The target is a CheX-like chemotaxis phosphatase domain from a PVC group bacterium: MTEETTDAFIRLAHEMVIESTDQAYQMMLGGMPKELETLPVPDGFQDKVYDFLGTIQATGERSIQLSLGLDEEPLKALCGIMMGAEMDDETILMGCQQELLNIILGGTIGALSQLVSLKLQVPRMEKTAKHPFSPSKSFAQILSFTSDRVHLEFLLAVTHEKN

The starting design is a 78-residue minibinder: SDEEIKEAFVELMGPFYNLESDYEPTRLLIYMGRLVRAKREGEDLEEVIRFIANQAKINDGEIDVEEAKDTLREVAAV

Backbone model:
């Protein structure tokens, strides 16, 4: 019983994150993704260090965590697309990464609002950091989106626990 | 007009920019840049403004998505 409910929530959260990411690409990044891959987290993935690591959570009876790692040059390219101009101010660069995460998970919990009550937290940024991940508490997947202009790889982690 | 669109955006986003974090003021700059891009590229500004306004209000948790759309419609209809 509990496992079936947990599987359904994880699948629904996955579907809604994908839909929200597609919308974010369309609205902010100049066009829909042409490729999507959902992958298990490989050994060693968590050892990768990024120049900028953004993380956002939605919390409640269950929790959804979405994180995005980008090195400086990909982040500059991302921000240039979002704002239509070259950016090299670090506060603006980090803000773009944060806002993209906010758009995606915000849209996700909006889509889930009829089924669960989740509170969106403020996105966090860390420099020279790794994806946060606790395999004992969460089911995690890598979501890879590629458009003509923007490639993004997210770590999506959803807790197993249910009240 | 550009002035009307800017005023509508500021009125809808104002409550979300009362916070003391660097992130919230940076959101305003990002979305102003997005609007400049939208005008330059000939996008439907009303659609982009509606998207942006929705993002600002979803984080509040107290504002219904449909109410936010209605508010923007009223401002944009002038």
């Amino acid at each position: 019983m509990t496992e079936e409910t947990t599987d359904a929530f994880i699948r629904l959260a996955h579907e809604m994150v994908i839909e929200s990411t597609d919308q974010a690409y369309q609205m902010m990044l100049g066009g829909m993704p042409k490729e999507l891959e959902t992958l298990p987290v490989p050994d060693g993935f968590q050892d990768k260090v990024y120049d900028f690591l953004g993380t956002i959570q939605a919390t409640g009876e269950r929790s959804i965590q979405l994180s995005l790692g980008l090195d400086e040059e990909p982040l500059k390219a991302l921000c240039g697309i979002m704002m239509g101009a070259e950016m090299d101010d670090e506060t603006i660069l980090m803000g773009c990464q944060q806002e993209l995460l906010n758009i995606i998970l915000g849209g996700t919990i909006g889509a889930l609002s009829q089924l669960v009550s989740l509170k969106l937290q403020v996105p966090r940024m860390e420099k020279t950091a790794k994806h946060p991940f606790s395999p004992s508490k969460s089911f995690a997947q890598i979501l890879s989106f590629t458009s003509d202009r923007v490639h993004l790889e997210f770590l999506l982690a959803v807790t197993h626990e249910k009240n | 007009s550009d002035e009307e669109i800017k005023e509508a955006f500021v009125e809808l986003m104002g409550p979300f920019y009362n916070l003391e974090s660097d992130y919230e003021p940076t959101r305003l700059l990002i979305y102003m840049g997005r609007l400049v891009r939208a005008k330059r590229e000939g996008e439907d500004l009303e659609e982009v403004i509606r998207f942006i306004a929705n993002q600002a209000k979803i984080n509040d948790g107290e504002i219904d998505v449909e109410e936010a759309k209605d508010t923007l419609r009223e401002v944009a209809a002038v």

The site is mostly helical. On the target, M27, M28, M82, M83, I92, C96 and I103 supply nonpolar surface, G95 and G106 leave backbone exposed, and Q98, E99 and N102 offer polar groups near the loop residues V122 and P123. Nothing here has been tested at the bench: the structures and all effects on binding are computed.

The binder meets this site with its second and third helices. From helix 2, Y23 and Y31 hydrogen-bond to target E99 and R27 forms a salt bridge with it, while I30 lies against target M83, G95 and C96, and R34, R37 and R40 bond to the target's backbone. From helix 3, F51, Q55 and I58 cover the surface running from target M27 to G106. Each mutation below is made in the binder and judged against the best design so far.

I30D, in helix 2, is predicted to impair binding. Of the isoleucine's partners, target M83, G95 and C96, the aspartate keeps only M83. Binder T26 now touches target G95, but binder R37 loses its backbone hydrogen bond to target M82 and its packing against M83 and G84. A short carboxylate probably fills this nonpolar patch poorly and gives up water without finding a compensating partner. The starting design is retained.

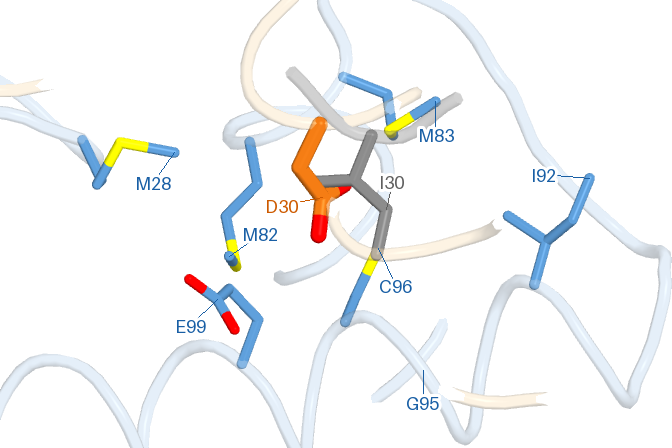
I30D near target M28, M82, M83, I92, G95, C96 and E99, with the old side chain in gray, the new one in orange and target residues in blue. Each close-up shows one of several predicted models, with close polar atoms joined by dashes; some don't hold up in repeat predictions, and the text doesn't count them.

T26V, a turn earlier in the same helix, is predicted to improve binding. The threonine only grazes target T91, I92 and G95, whereas the valine settles against G95. The two side chains have nearly the same shape, and a methyl plausibly suits the surface over a glycine better than a hydroxyl does. Elsewhere, binder Y23 gains a hydrogen bond to the backbone of target Q98 and binder E47 reaches target M27, while binder I58 leaves target G106. T26V is carried forward.

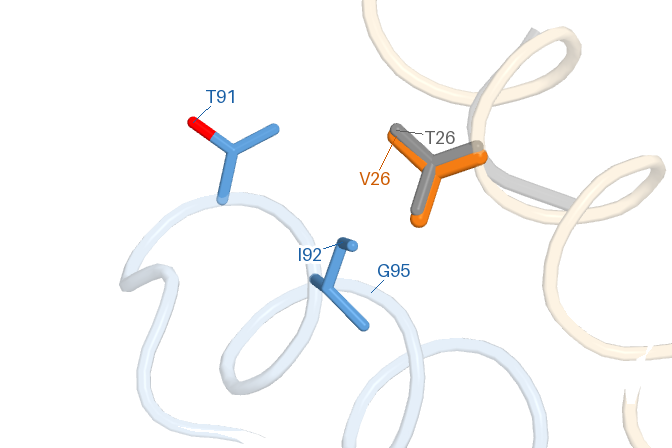
T26V beside target T91, I92 and G95.

With the loop mutation E62S, the modelled interface improves greatly. Neither glutamate nor serine makes a lasting contact with the target. Binder D22 now rests on target T91, binder N59 hydrogen-bonds to target N102 as in the starting design, and the bond from binder Y23 to the Q98 backbone disappears. These shifts do not clearly account for so large an effect. Serine may alter the loop's preferred shape, or removing a negative charge may help against an acidic target. The best design so far now carries T26V and E62S.

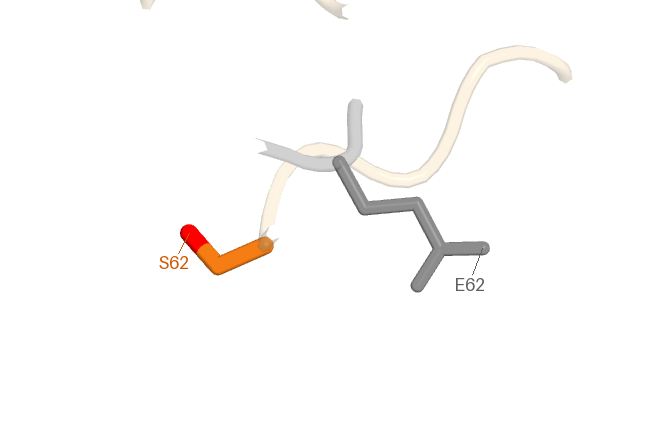
E62S, with the old binder superimposed on the new pose and no target residue near enough to show.

The V36A mutant is a far poorer predicted binder. This helix 2 position has no persistent target contact with either side chain, and the only difference is that binder F51 touches target Q23, which does not explain the result. The valine may support the binder's own fold, and with it the helix that carries much of the interface. V36 stays.

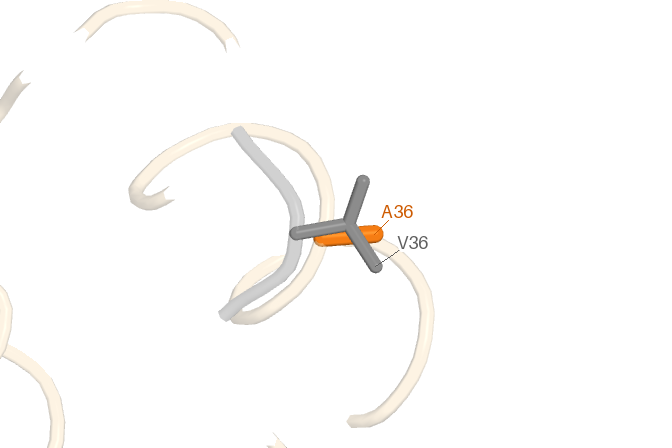
V36A, with no target residue within drawing distance.

Y23W is predicted to be neutral. The tyrosine in helix 2 lies against target Q98, E99, V122 and P123 and hydrogen-bonds to E99. Tryptophan keeps that packing and extends it to target G95 and N102, but loses the hydrogen bond, and binder D22 comes off target T91. The broader ring may roughly repay the lost polar interaction. The tyrosine is kept.

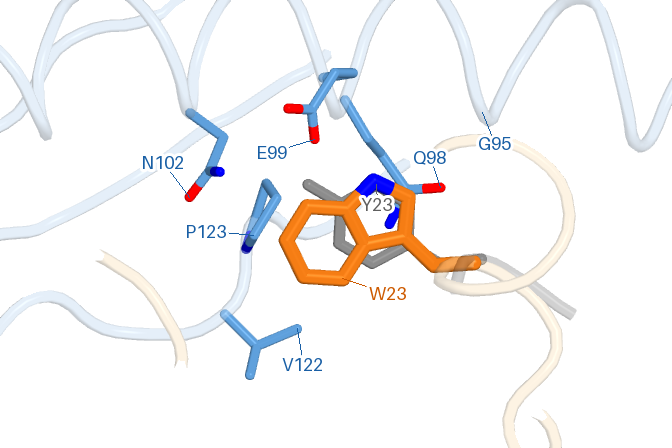
Y23W among target G95, Q98, E99, N102, V122 and P123.

L12K, in helix 1, leaves predicted binding about the same. Neither residue engages the target, so the new charge has no evident partner or obstacle there. Binder F51 again picks up target Q23, a contact that seems to say little about the outcome. The mutation is not adopted.

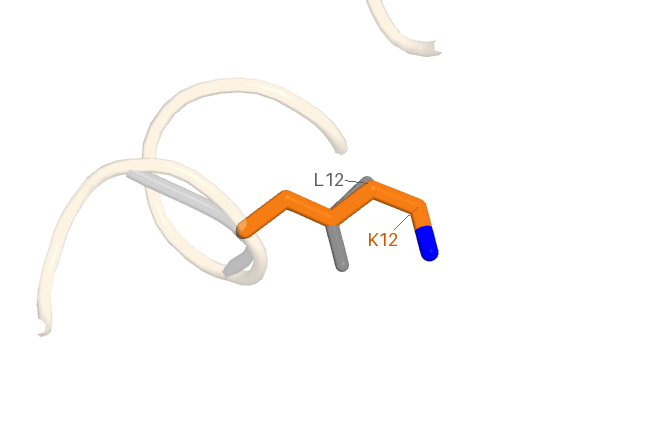
L12K, too far from the target for any of its residues to appear.

For A56I, the modelled interface neither improves nor deteriorates appreciably. Although it follows Q55 in helix 3, this position makes no regular target contact as alanine or isoleucine, and the other contacts are unchanged. Consecutive helical residues point in different directions, so the added bulk probably misses the target. A56 remains.

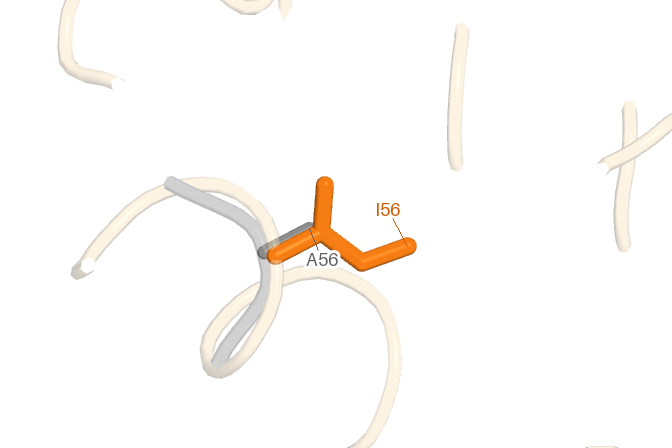
A56I, with no target residue close enough to draw.

L29F, in helix 2, is predicted to be strongly deleterious. Leucine merely brushes target M83, while phenylalanine presses against both M83 and I92. The neighbours rearrange: binder D22 and V26 lose target T91, binder I30 gains target G95, and binder Y23 trades its packing on target E99 for hydrogen bonds to the backbone of Q98 and E99. The rigid ring may shift the helix out of its preferred seat, so extra contact at one position need not help the whole. L29 is retained.

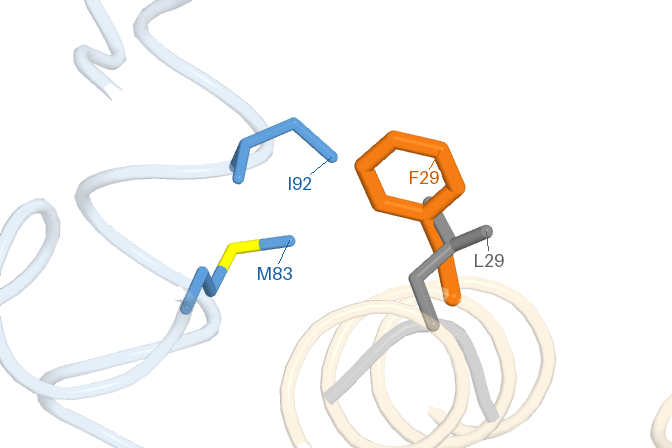
L29F next to target M83 and I92.

E20D brings a predicted loss. This loop residue has no stable target contact in either form, and binder F51 touching target Q23 is the only other change, so the contacts offer no explanation. Because the charge is conserved, the shorter side chain may be affecting the loop ahead of helix 2. E20 stays.

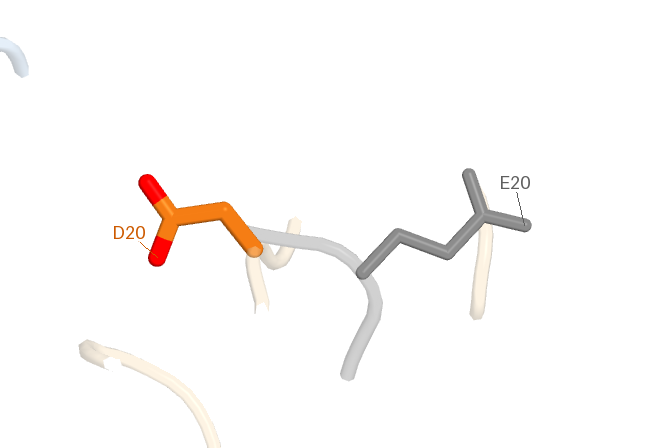
E20D, with the old binder overlaid on the new pose and no target residue in range.

I58Q, in helix 3, is predicted to impair binding severely. Both side chains lie against target G106, and the glutamine adds a hydrogen bond to the backbone of target G107. An amide must shed water to make such a bond, and a branched hydrocarbon probably covers this flat patch at lower cost. The isoleucine is kept.

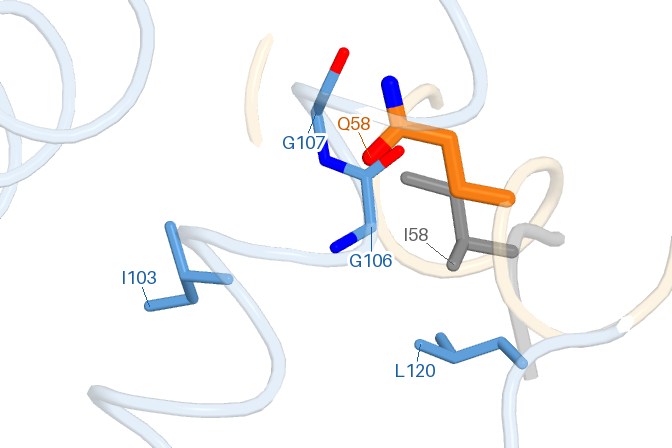
I58Q near target I103, G106, G107 and L120.

Q55R, a turn earlier, gives a large predicted loss. Arginine contacts target I103 just as glutamine does, and forms no salt bridge even though target E99 is nearby. The contacts alone do not show the cause, but a long, charged side chain may be hard to accommodate over an isoleucine. The mutation is dropped.

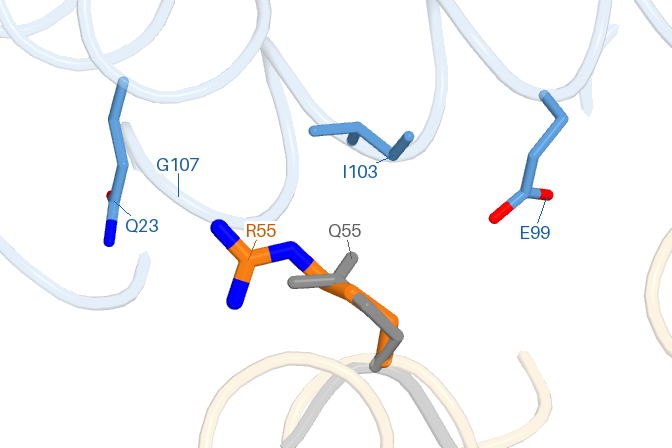
Q55R with target Q23, E99, I103 and G107.

The charge reversal R50E, also in helix 3, is predicted to be neutral. Neither side chain holds a target contact, and the neighbouring binder F51 simply adds target Q23. Charge seems to matter little at this position, and R50 remains.

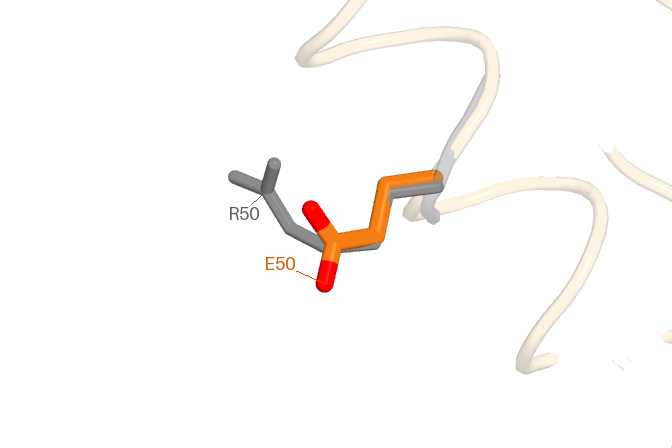
R50E, with no target residue near enough to include.

With Q55F, the modelled interface deteriorates sharply. Phenylalanine keeps the glutamine's contact with target I103 and adds target N102. Since an aromatic ring and an arginine both fare badly here, charge cannot be the whole explanation. Both are larger than glutamine, which suggests limited room or a specific role for the amide. Q55 is retained.

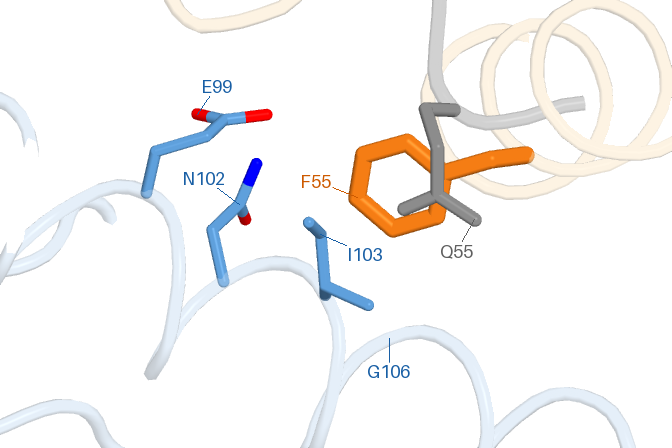
Q55F beside target E99, N102, I103 and G106.

The E47L mutant is a poorer predicted binder. Glutamate and leucine both rest on target M27 from helix 3, and binder F51 gains target Q23, so no lost contact explains the result. Leucine might seem the natural partner for methionine, but glutamate can offer its methylenes while leaving its charged tip in water, which may suit the edge of the site. E47 stays.

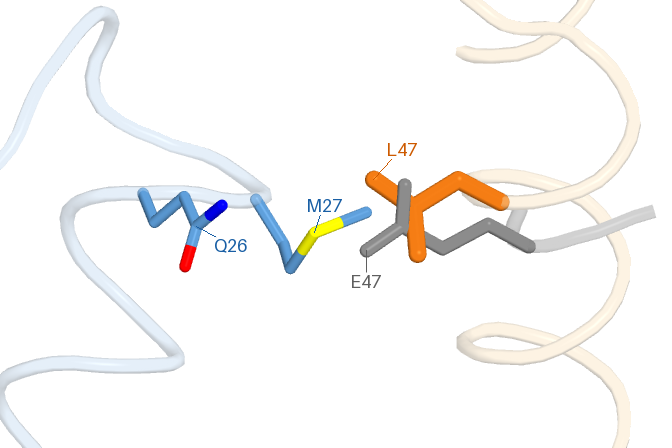
E47L next to target Q26 and M27.

I30K is predicted to be highly deleterious. In the best design so far, the isoleucine contacts target M83, C96 and E99. Lysine keeps M83 and E99, without a salt bridge, and exchanges C96 for M28 and M82. Binder D22 and V26 both lose target T91, and V26 also loses target I92. Together with I30D, this suggests that the methionine-lined patch disfavors a charge of either sign. I30 is kept.

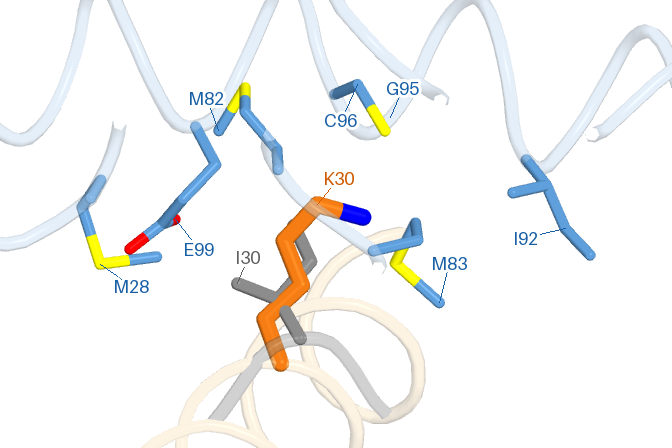
I30K among target M28, M82, M83, I92, G95, C96 and E99.

The best design overall carries T26V and E62S. It is a far better predicted binder than the starting design, and its interface is modelled with confidence: SDEEIKEAFVELMGPFYNLESDYEPVRLLIYMGRLVRAKREGEDLEEVIRFIANQAKINDGSIDVEEAKDTLREVAAV

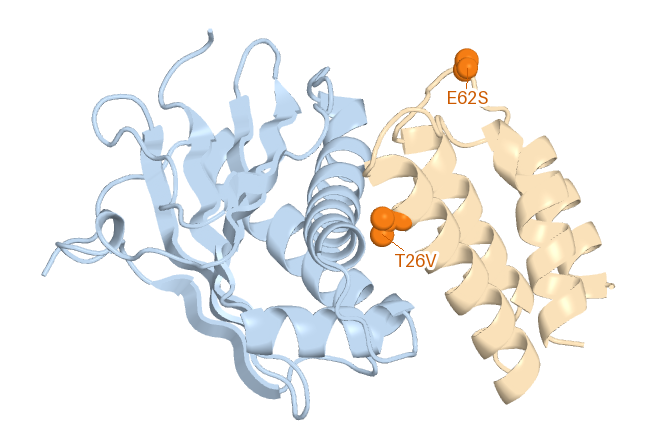
The final complex, with the target in pale blue, the binder in pale orange and the side chains that differ from the start as orange spheres.

For this target, the predictions favor compact nonpolar side chains on its nonpolar and glycine surfaces: binder V26 over target T91, I92 and G95, binder I30 against M83 and C96, and binder I58 over G106. Target E99 anchors the polar network through binder Y23, R27 and Y31, with tryptophan tolerated in place of Y23. Binder F51 covers target M27, M28 and I103, binder R34 and R37 bond to the target's backbone, and binder N59 bonds to target N102. Of these, R27, Y31, R34, R37, F51 and N59 are never varied, so their roles rest on the modelled contacts alone.

The predictions also favor binder Q55 over target I103 and binder E47 at target M27. Away from direct contact they favor S62, V36 and E20, while binder positions 12, 50 and 56 tolerate the substitutions tried. They disfavor a charge at binder position 30, a bulky ring at 29, larger side chains at 55 and a polar amide at 58, even when the substitution adds a contact.